The target is a bacterial DUF1330 domain-containing protein: MDTFFWREAAPGFHYPPMPAYIIARVQVRDWERYREYTKRTPAAIEKFGGRFIVRGGETITLEGPTEPDRLVIIEFPSLDEAKAFYHSEEYSEAKKFREGAATGQFLAVEGWSG

The starting antibody Fv, with VH and VL each numbered sequentially, is: VH: QVQLQESGPGLVKPSETLSLTCTVSGFSVSDRHLHWVRQAPGKGLEWLGVITNSRDTIYNTPFTSRLTISVDTSKNQFSLKLSSVTAADTAVYYCARAANYSLAHWGQGTLVTVSS VL: EIVLTQSPDFQSVTPKEKVTITCRASQLIMTYLHWYQQKPDQSPKLLIKHTSTLQSGIPSRFSGSGSGTDFTLTINSLEAEDAATYYCQQSDFDWYTFGQGTKLEIK

Predicted complex (target, then binder):
Amino acid sequence: MDTFFWREAAPGFHYPPMPAYIIARVQVRDWERYREYTKRTPAAIEKFGGRFIVRGGETITLEGPTEPDRLVIIEFPSLDEAKAFYHSEEYSEAKKFREGAATGQFLAVEGWSG
Amino acid sequence: QVQLQESGPGLVKPSETLSLTCTVSGFSVSDRHLHWVRQAPGKGLEWLGVITNSRDTIYNTPFTSRLTISVDTSKNQFSLKLSSVTAADTAVYYCARAANYSLAHWGQGTLVTVSS
Amino acid sequence: EIVLTQSPDFQSVTPKEKVTITCRASQLIMTYLHWYQQKPDQSPKLLIKHTSTLQSGIPSRFSGSGSGTDFTLTINSLEAEDAATYYCQQSDFDWYTFGQGTKLEIK
């Protein structure tokens, strides 16, 4: 009796894509130009199924070094949609207005749905 | 109880600097986005700017060269300075606190008249 | 820049009537719209936040609706104390814009 066959990995299950988030920590140096960027991003975000869940909201540091940056969090239907948004023509055009007006760290991270 | 109260001179001469202070109670100026809004006599509300709880300042376009908003945490106050004023700057000035991007708490307002 | 245009600028109204005030944005609003009431010589008072959520202490005859570029404040069965100027407001991040105002007077 050969036990080798039951050592094969179970067939993979495809799960629905998990929600994903773009998290941005932003320092704005030129609010006039930054506003030109923010006027254009809603349409690009909507096209890829995204929605704002944090938009520079009041941030209170509960532990550790004080957070100095604006925080922005955008929810997308999947990590692929978040990446597609970021590399899209629509966002690339909007991003030109952010260049020179703000710097930051932008992350795309897969969410947990339980 | 959340309260905001504007104070400062009611009369300012043209070309001088309008300076107002908002004294707050029931919250810390360090925890909230804090706004200035004005209303010229018989006119609508005009947003001037905000200082965020992380100390960024965002000013409405017509005011970017003349407006400074600042915070004094030791006195639990925030302030407005508007330089080079003219008669067009005559208005009731309000300080306000945001909550979820709406202005739920307002001061009483103070009239500032710019006149020779 | 997002411009909010209210309609009408002015309306003379009779008590018990239903009153509708509109606010139209020049661009798509991804966020919510807010409504304020201001009586003479008083500070503005928040009525409706996040398009349709009634602020605490505001009578249920006030309601808000809308999305995208078109938003509405409704007063069902107007009362005399509702004579005031009404403003809509939106934010684009921390950039705030008010409509020009709608004045309601009692006939």

All structures and binding effects described here are computational predictions, not experimental measurements.

The first mutant, VL Leu28Asn, leaves computed binding essentially unchanged. This CDR-L1 position only brushes the target's Glu46 with either side chain, so it probably sits too far out for the added polarity to matter. The starting design remains the current lead.

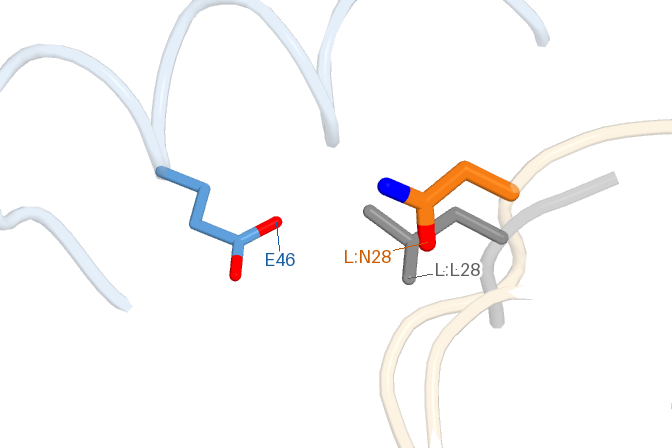
VL Leu28Asn beside target Glu46, with the old side chain in gray, the new one in orange and the target in blue. Dashes in these pictures mark polar contacts in a single prediction; only those that persist from model to model count as bonds in the text.

Pairing VH Arg32Tyr with VH Ile58Arg is predicted to weaken binding severely. In the current lead, VH Arg32 in CDR-H1 forms a salt bridge with target Glu58, and VH Ile58 in CDR-H2 rests against target Trp31. The mutant cannot be placed reliably on the target. Removing a charge partner could be responsible, as could putting a charge into a hydrophobic contact.

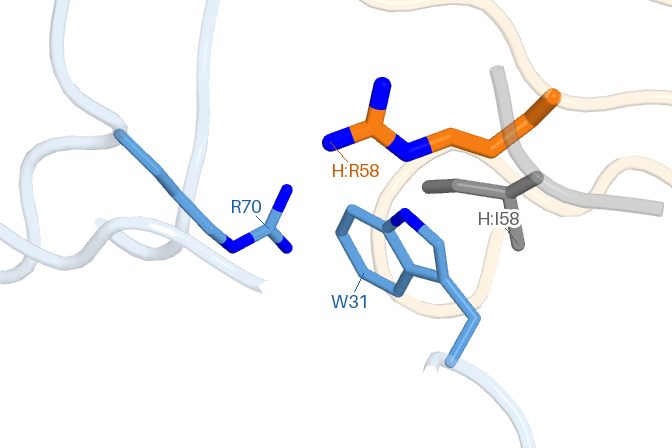
VH Ile58Arg with target Trp31 and Arg70.

With VH Thr57Lys and VL Trp95Phe, computed binding goes up. VH residue 57 only grazes target Trp31 before and after. In CDR-L3, VL Trp95 leans on target Arg35, whereas the phenylalanine meets both Arg35 and Trp31, although VL Met30 loses its contacts with target Pro42 and Glu46. The smaller ring may fit this helical surface better, but the two mutations are not tested separately. Both enter the current lead.

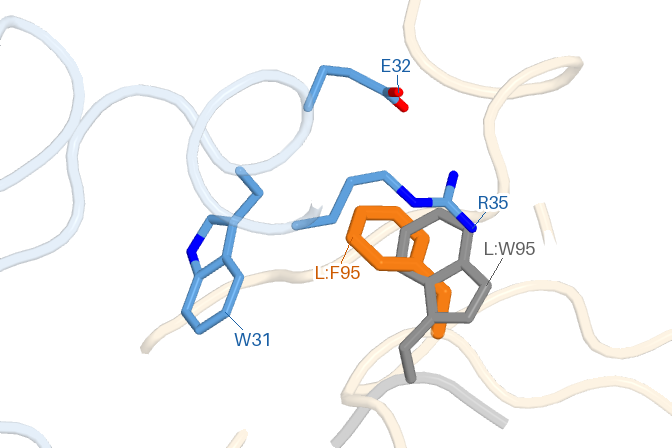
VL Trp95Phe with target Trp31, Glu32 and Arg35.

VH His33Ser sends computed binding sharply down. The CDR-H1 histidine hydrogen-bonds to the backbone of target Gly56 and lies against Glu58, to which its own backbone also bonds. Serine gives no dependable model of the complex, plausibly because it is too short to span this target loop.

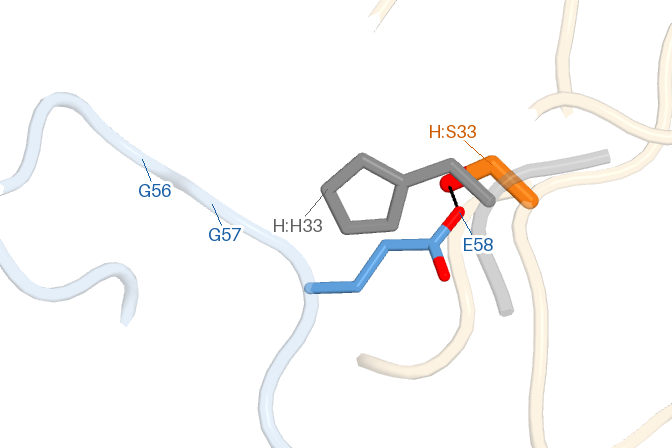
VH His33Ser with target Gly56, Gly57 and Glu58.

In CDR-H3, VH Tyr101Asn is predicted to weaken binding. The tyrosine covers target Gly57 and hydrogen-bonds to the backbone of Arg55 and Gly57, while asparagine hardly reaches Arg55. The salt bridge from VH Arg32 to target Glu58 also goes, and new CDR-L1 contacts with target Ala43 and Phe52 do not compensate. Glycine leaves the main chain exposed, which probably suits a broad, flat ring.

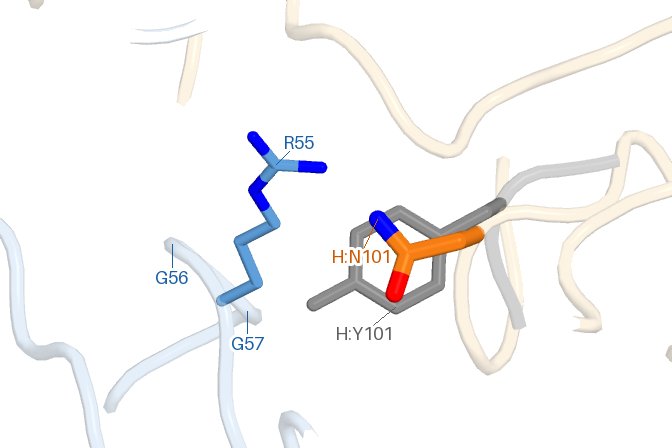
VH Tyr101Asn with target Arg55, Gly56 and Gly57.

Computed binding goes down steeply with VL Phe95Lys. The ring lying against target Trp31 and Arg35 is gone, and no convincing bound arrangement emerges. A likely reason is that lysine both gives up aromatic packing and brings a positive charge close to the arginine.

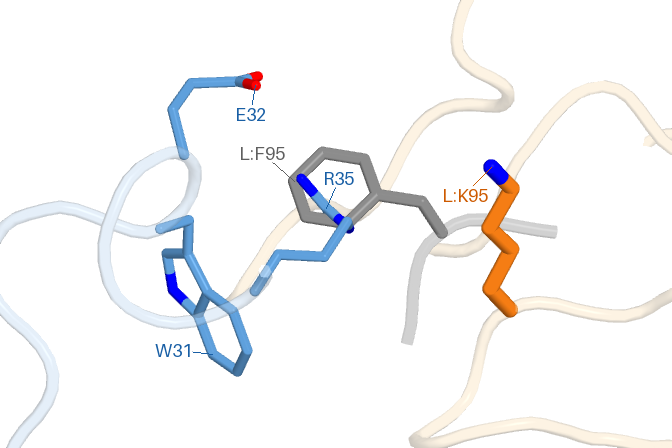
VL Phe95Lys with target Trp31, Glu32 and Arg35.

VH Ser54Asn, in CDR-H2, is predicted to strengthen binding. Serine only skims target Pro68, Asp69 and Arg70, but asparagine settles against Asp69 and hydrogen-bonds to its backbone. The longer amide side chain seems to close the gap to this loop, and the mutation joins the current lead.

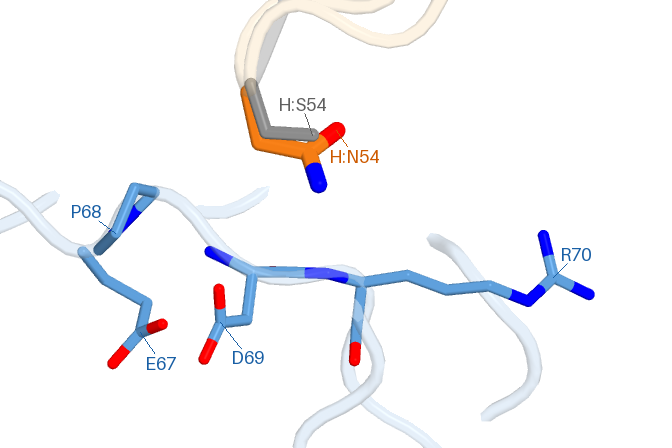
VH Ser54Asn with target Glu67, Pro68, Asp69 and Arg70.

When VH Arg32His is combined with VL Asp92Tyr, computed binding goes up. The histidine stays against target Glu58, with a hydrogen bond replacing the salt bridge. The tyrosine keeps the bond from its own backbone to target Arg55 and adds contact with Pro42, a natural partner for an aromatic ring. Elsewhere, VL Gln27 gains a hydrogen bond to the backbone of target Lys39, and VH Asn54 loses its bond to target Asp69. The added packing may explain the gain, but the result belongs to the pair, and the current lead takes both.

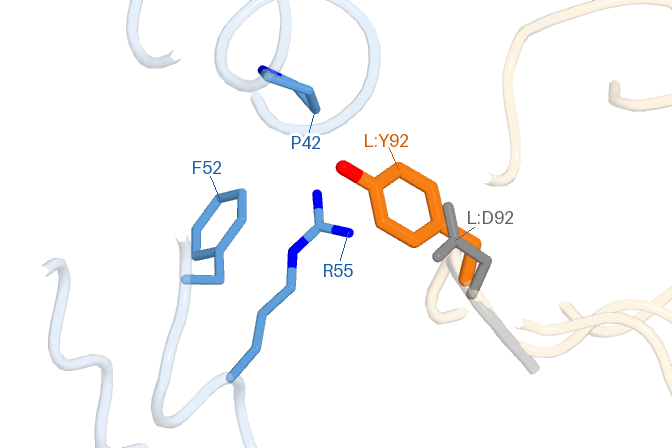
VL Asp92Tyr with target Pro42, Phe52 and Arg55.

The mutant carrying VH Asp31Lys and VL Asp94Glu is predicted to bind far more weakly. VH residue 31 stays against target Ile60. VL Glu94 keeps the aspartate's contact with target Trp31 and its salt bridge to Arg70, and even adds a hydrogen bond to Thr38. These contacts do not explain the loss, and neither mutation can be singled out.

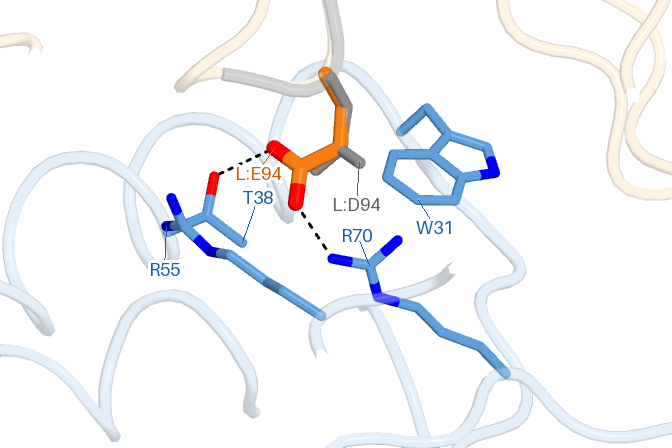
VL Asp94Glu with target Trp31, Thr38, Arg55 and Arg70.

VH His33Ser, now made in the updated current lead, again takes computed binding down, though less drastically. This time the complex can be modelled. Serine retains both interactions with target Glu58 but lacks the hydrogen bond to the Gly56 backbone, supporting the idea that histidine's reach matters. VH Asn54 regains its bond to target Asp69, which is not enough to offset the change.

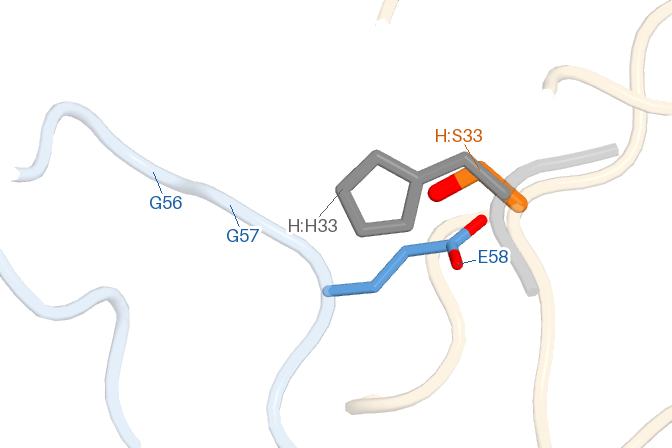
VH His33Ser in the updated background, with target Gly56, Gly57 and Glu58.

Together, VH Lys57Phe and VL Phe95Glu are predicted to weaken binding greatly. VH residue 57 remains at the fringe of target Trp31. VL Glu95 forms a salt bridge with target Arg35 but gives up the ring's packing against that residue and Trp31. Among other rearrangements, the framework residue VH Thr61 loses hold of target Glu32, and VL Gln27 of target Lys39. A complementary charge seems a poor substitute for the ring, though the VH mutation may contribute.

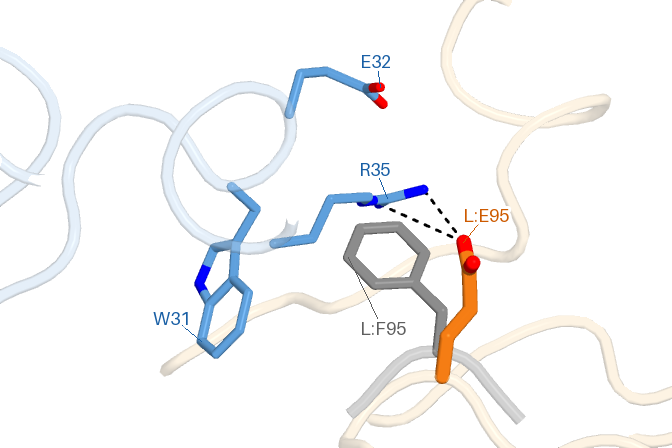
VL Phe95Glu with target Trp31, Glu32 and Arg35.

VH Tyr101Thr with VL Tyr92Met brings computed binding down a long way. Threonine makes no lasting contact where the VH tyrosine covered target Gly57. Methionine preserves the interactions with target Pro42 and Arg55 and adds Phe52, while nearby VL Phe95 trades target Trp31 for Lys39. Given the earlier asparagine result, the missing ring at VH 101 is a reasonable suspect, although this pair cannot establish that.

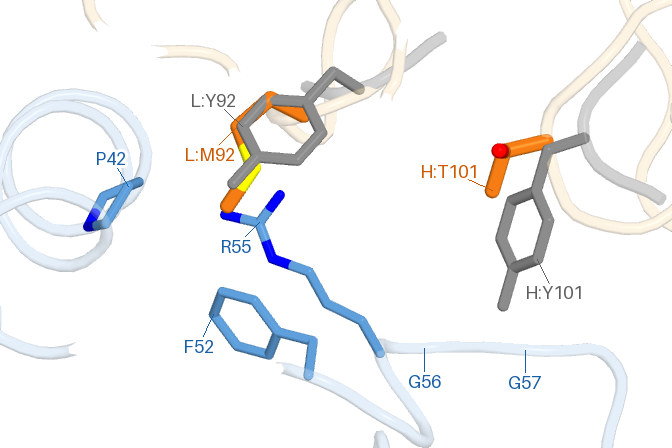
VL Tyr92Met and VH Tyr101Thr with target Pro42, Phe52, Arg55, Gly56 and Gly57.

Combining VH Ile58Met with VL Phe95Glu is predicted to weaken binding markedly. Methionine meets target Trp31 as isoleucine does, and glutamate again exchanges aromatic packing for a salt bridge to target Arg35. A few contacts appear elsewhere, but VH Thr61 again lets go of target Glu32, and VH Asn53 no longer lies against target Glu58. Mutants with either charge at VL 95 have now fared badly.

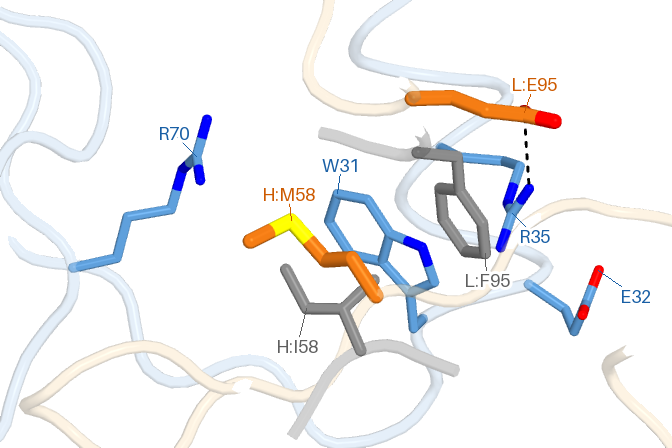
VL Phe95Glu and VH Ile58Met with target Trp31, Glu32, Arg35 and Arg70.

With VL Asp94Ser, computed binding goes far down. The aspartate sits against target Trp31 and pairs with Arg70, and the serine mutant has no trustworthy placement. A short, neutral side chain cannot make that salt bridge, which suggests the charge pair helps anchor CDR-L3.

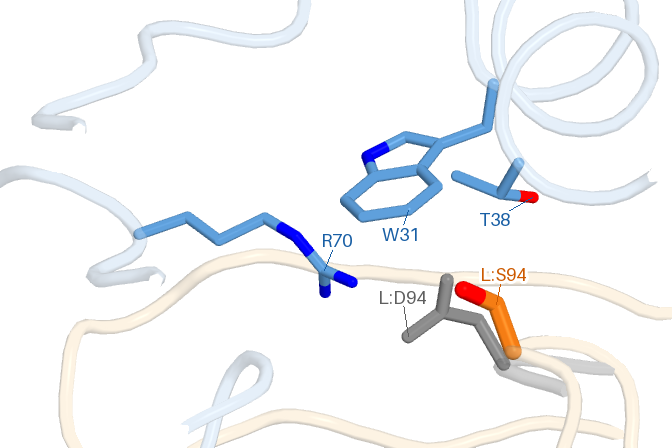
VL Asp94Ser, superimposed on the current lead's pose, with target Trp31, Thr38 and Arg70.

On its own, VH Ile58Met is predicted to weaken binding. Both side chains touch target Trp31, and VH Asn54 even recovers its bond to target Asp69, so the contacts offer no clear cause. The stiffer, branched isoleucine may simply fit the indole better. The loss is smaller than in the double mutant with VL Phe95Glu, implying that the glutamate does harm of its own.

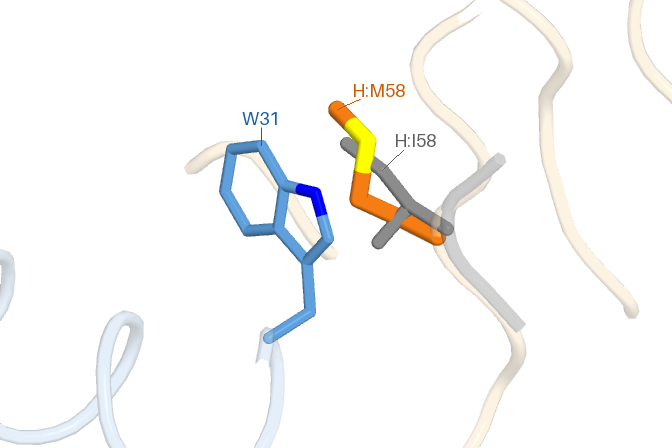
VH Ile58Met with target Trp31.

VH Asn53Asp drives computed binding sharply down. The CDR-H2 asparagine lies against target Glu58 and hydrogen-bonds to the Thr59 backbone, whereas aspartate holds no stable contact. The Fv shifts, separating VH Asp31 from target Ile60 and VH Thr61 from target Glu32. Since the two side chains are nearly the same shape, the likely causes are the lost hydrogen-bond donor and repulsion from target Glu58.

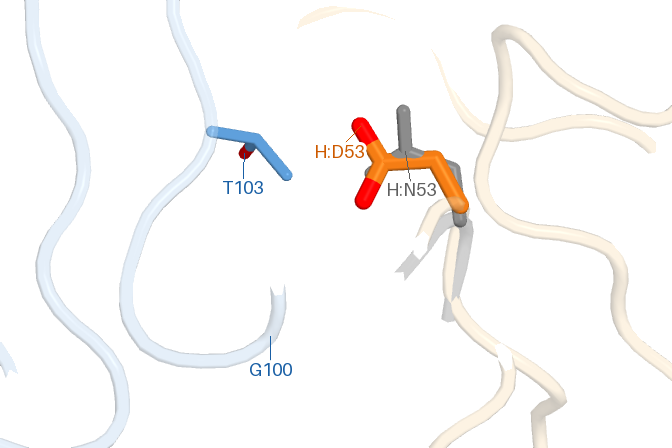
VH Asn53Asp, with the current lead superimposed on the mutant's pose, and target Gly100 and Thr103.

The best design of the series is therefore the current lead, which carries VH Arg32His, Ser54Asn and Thr57Lys with VL Asp92Tyr and Trp95Phe. It is predicted to bind much more strongly than the starting design, and its interface is modelled with confidence.

Its sequence is: VH: QVQLQESGPGLVKPSETLSLTCTVSGFSVSDHHLHWVRQAPGKGLEWLGVITNNRDKIYNTPFTSRLTISVDTSKNQFSLKLSSVTAADTAVYYCARAANYSLAHWGQGTLVTVSS VL: EIVLTQSPDFQSVTPKEKVTITCRASQLIMTYLHWYQQKPDQSPKLLIKHTSTLQSGIPSRFSGSGSGTDFTLTINSLEAEDAATYYCQQSYFDFYTFGQGTKLEIK

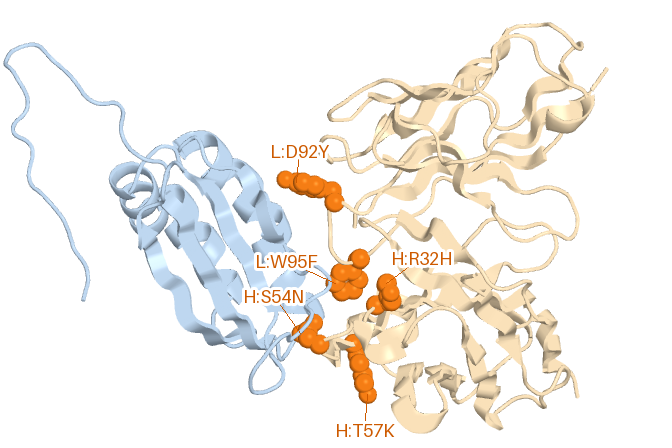
The final complex, with the target in pale blue, the binder in pale orange and the side chains that differ from the start as orange spheres.

Against this target, the predictions favor a binder that grips the loop from Gly56 to Ile60 with hydrogen bonds and flat rings. That means histidine at VH 33 to reach the target backbone, a neutral amide at VH 53 beside target Glu58, and tyrosine at VH 101 over target Gly57. Histidine at VH 32 also bonds to Glu58, so a salt bridge there appears dispensable. Asparagine at VH 54 extends the grip to a second target loop, bonding to the Pro68 backbone in the final model.

Along the target's helical surface, the models favor phenylalanine at VL 95 against target Trp31 and Arg35, isoleucine at VH 58 against the same tryptophan, and aspartate at VL 94 paired with the nearby target Arg70. Tyrosine at VL 92 looks well suited to target Pro42, though its support comes from a double mutant. The changes to avoid, on these predictions, are a charge at VL 95, an acid at VH 53, methionine at VH 58, and smaller side chains at VH 33, VH 101 or VL 94. An extra salt bridge or hydrogen bond does not by itself mean stronger computed binding, particularly when it costs aromatic packing.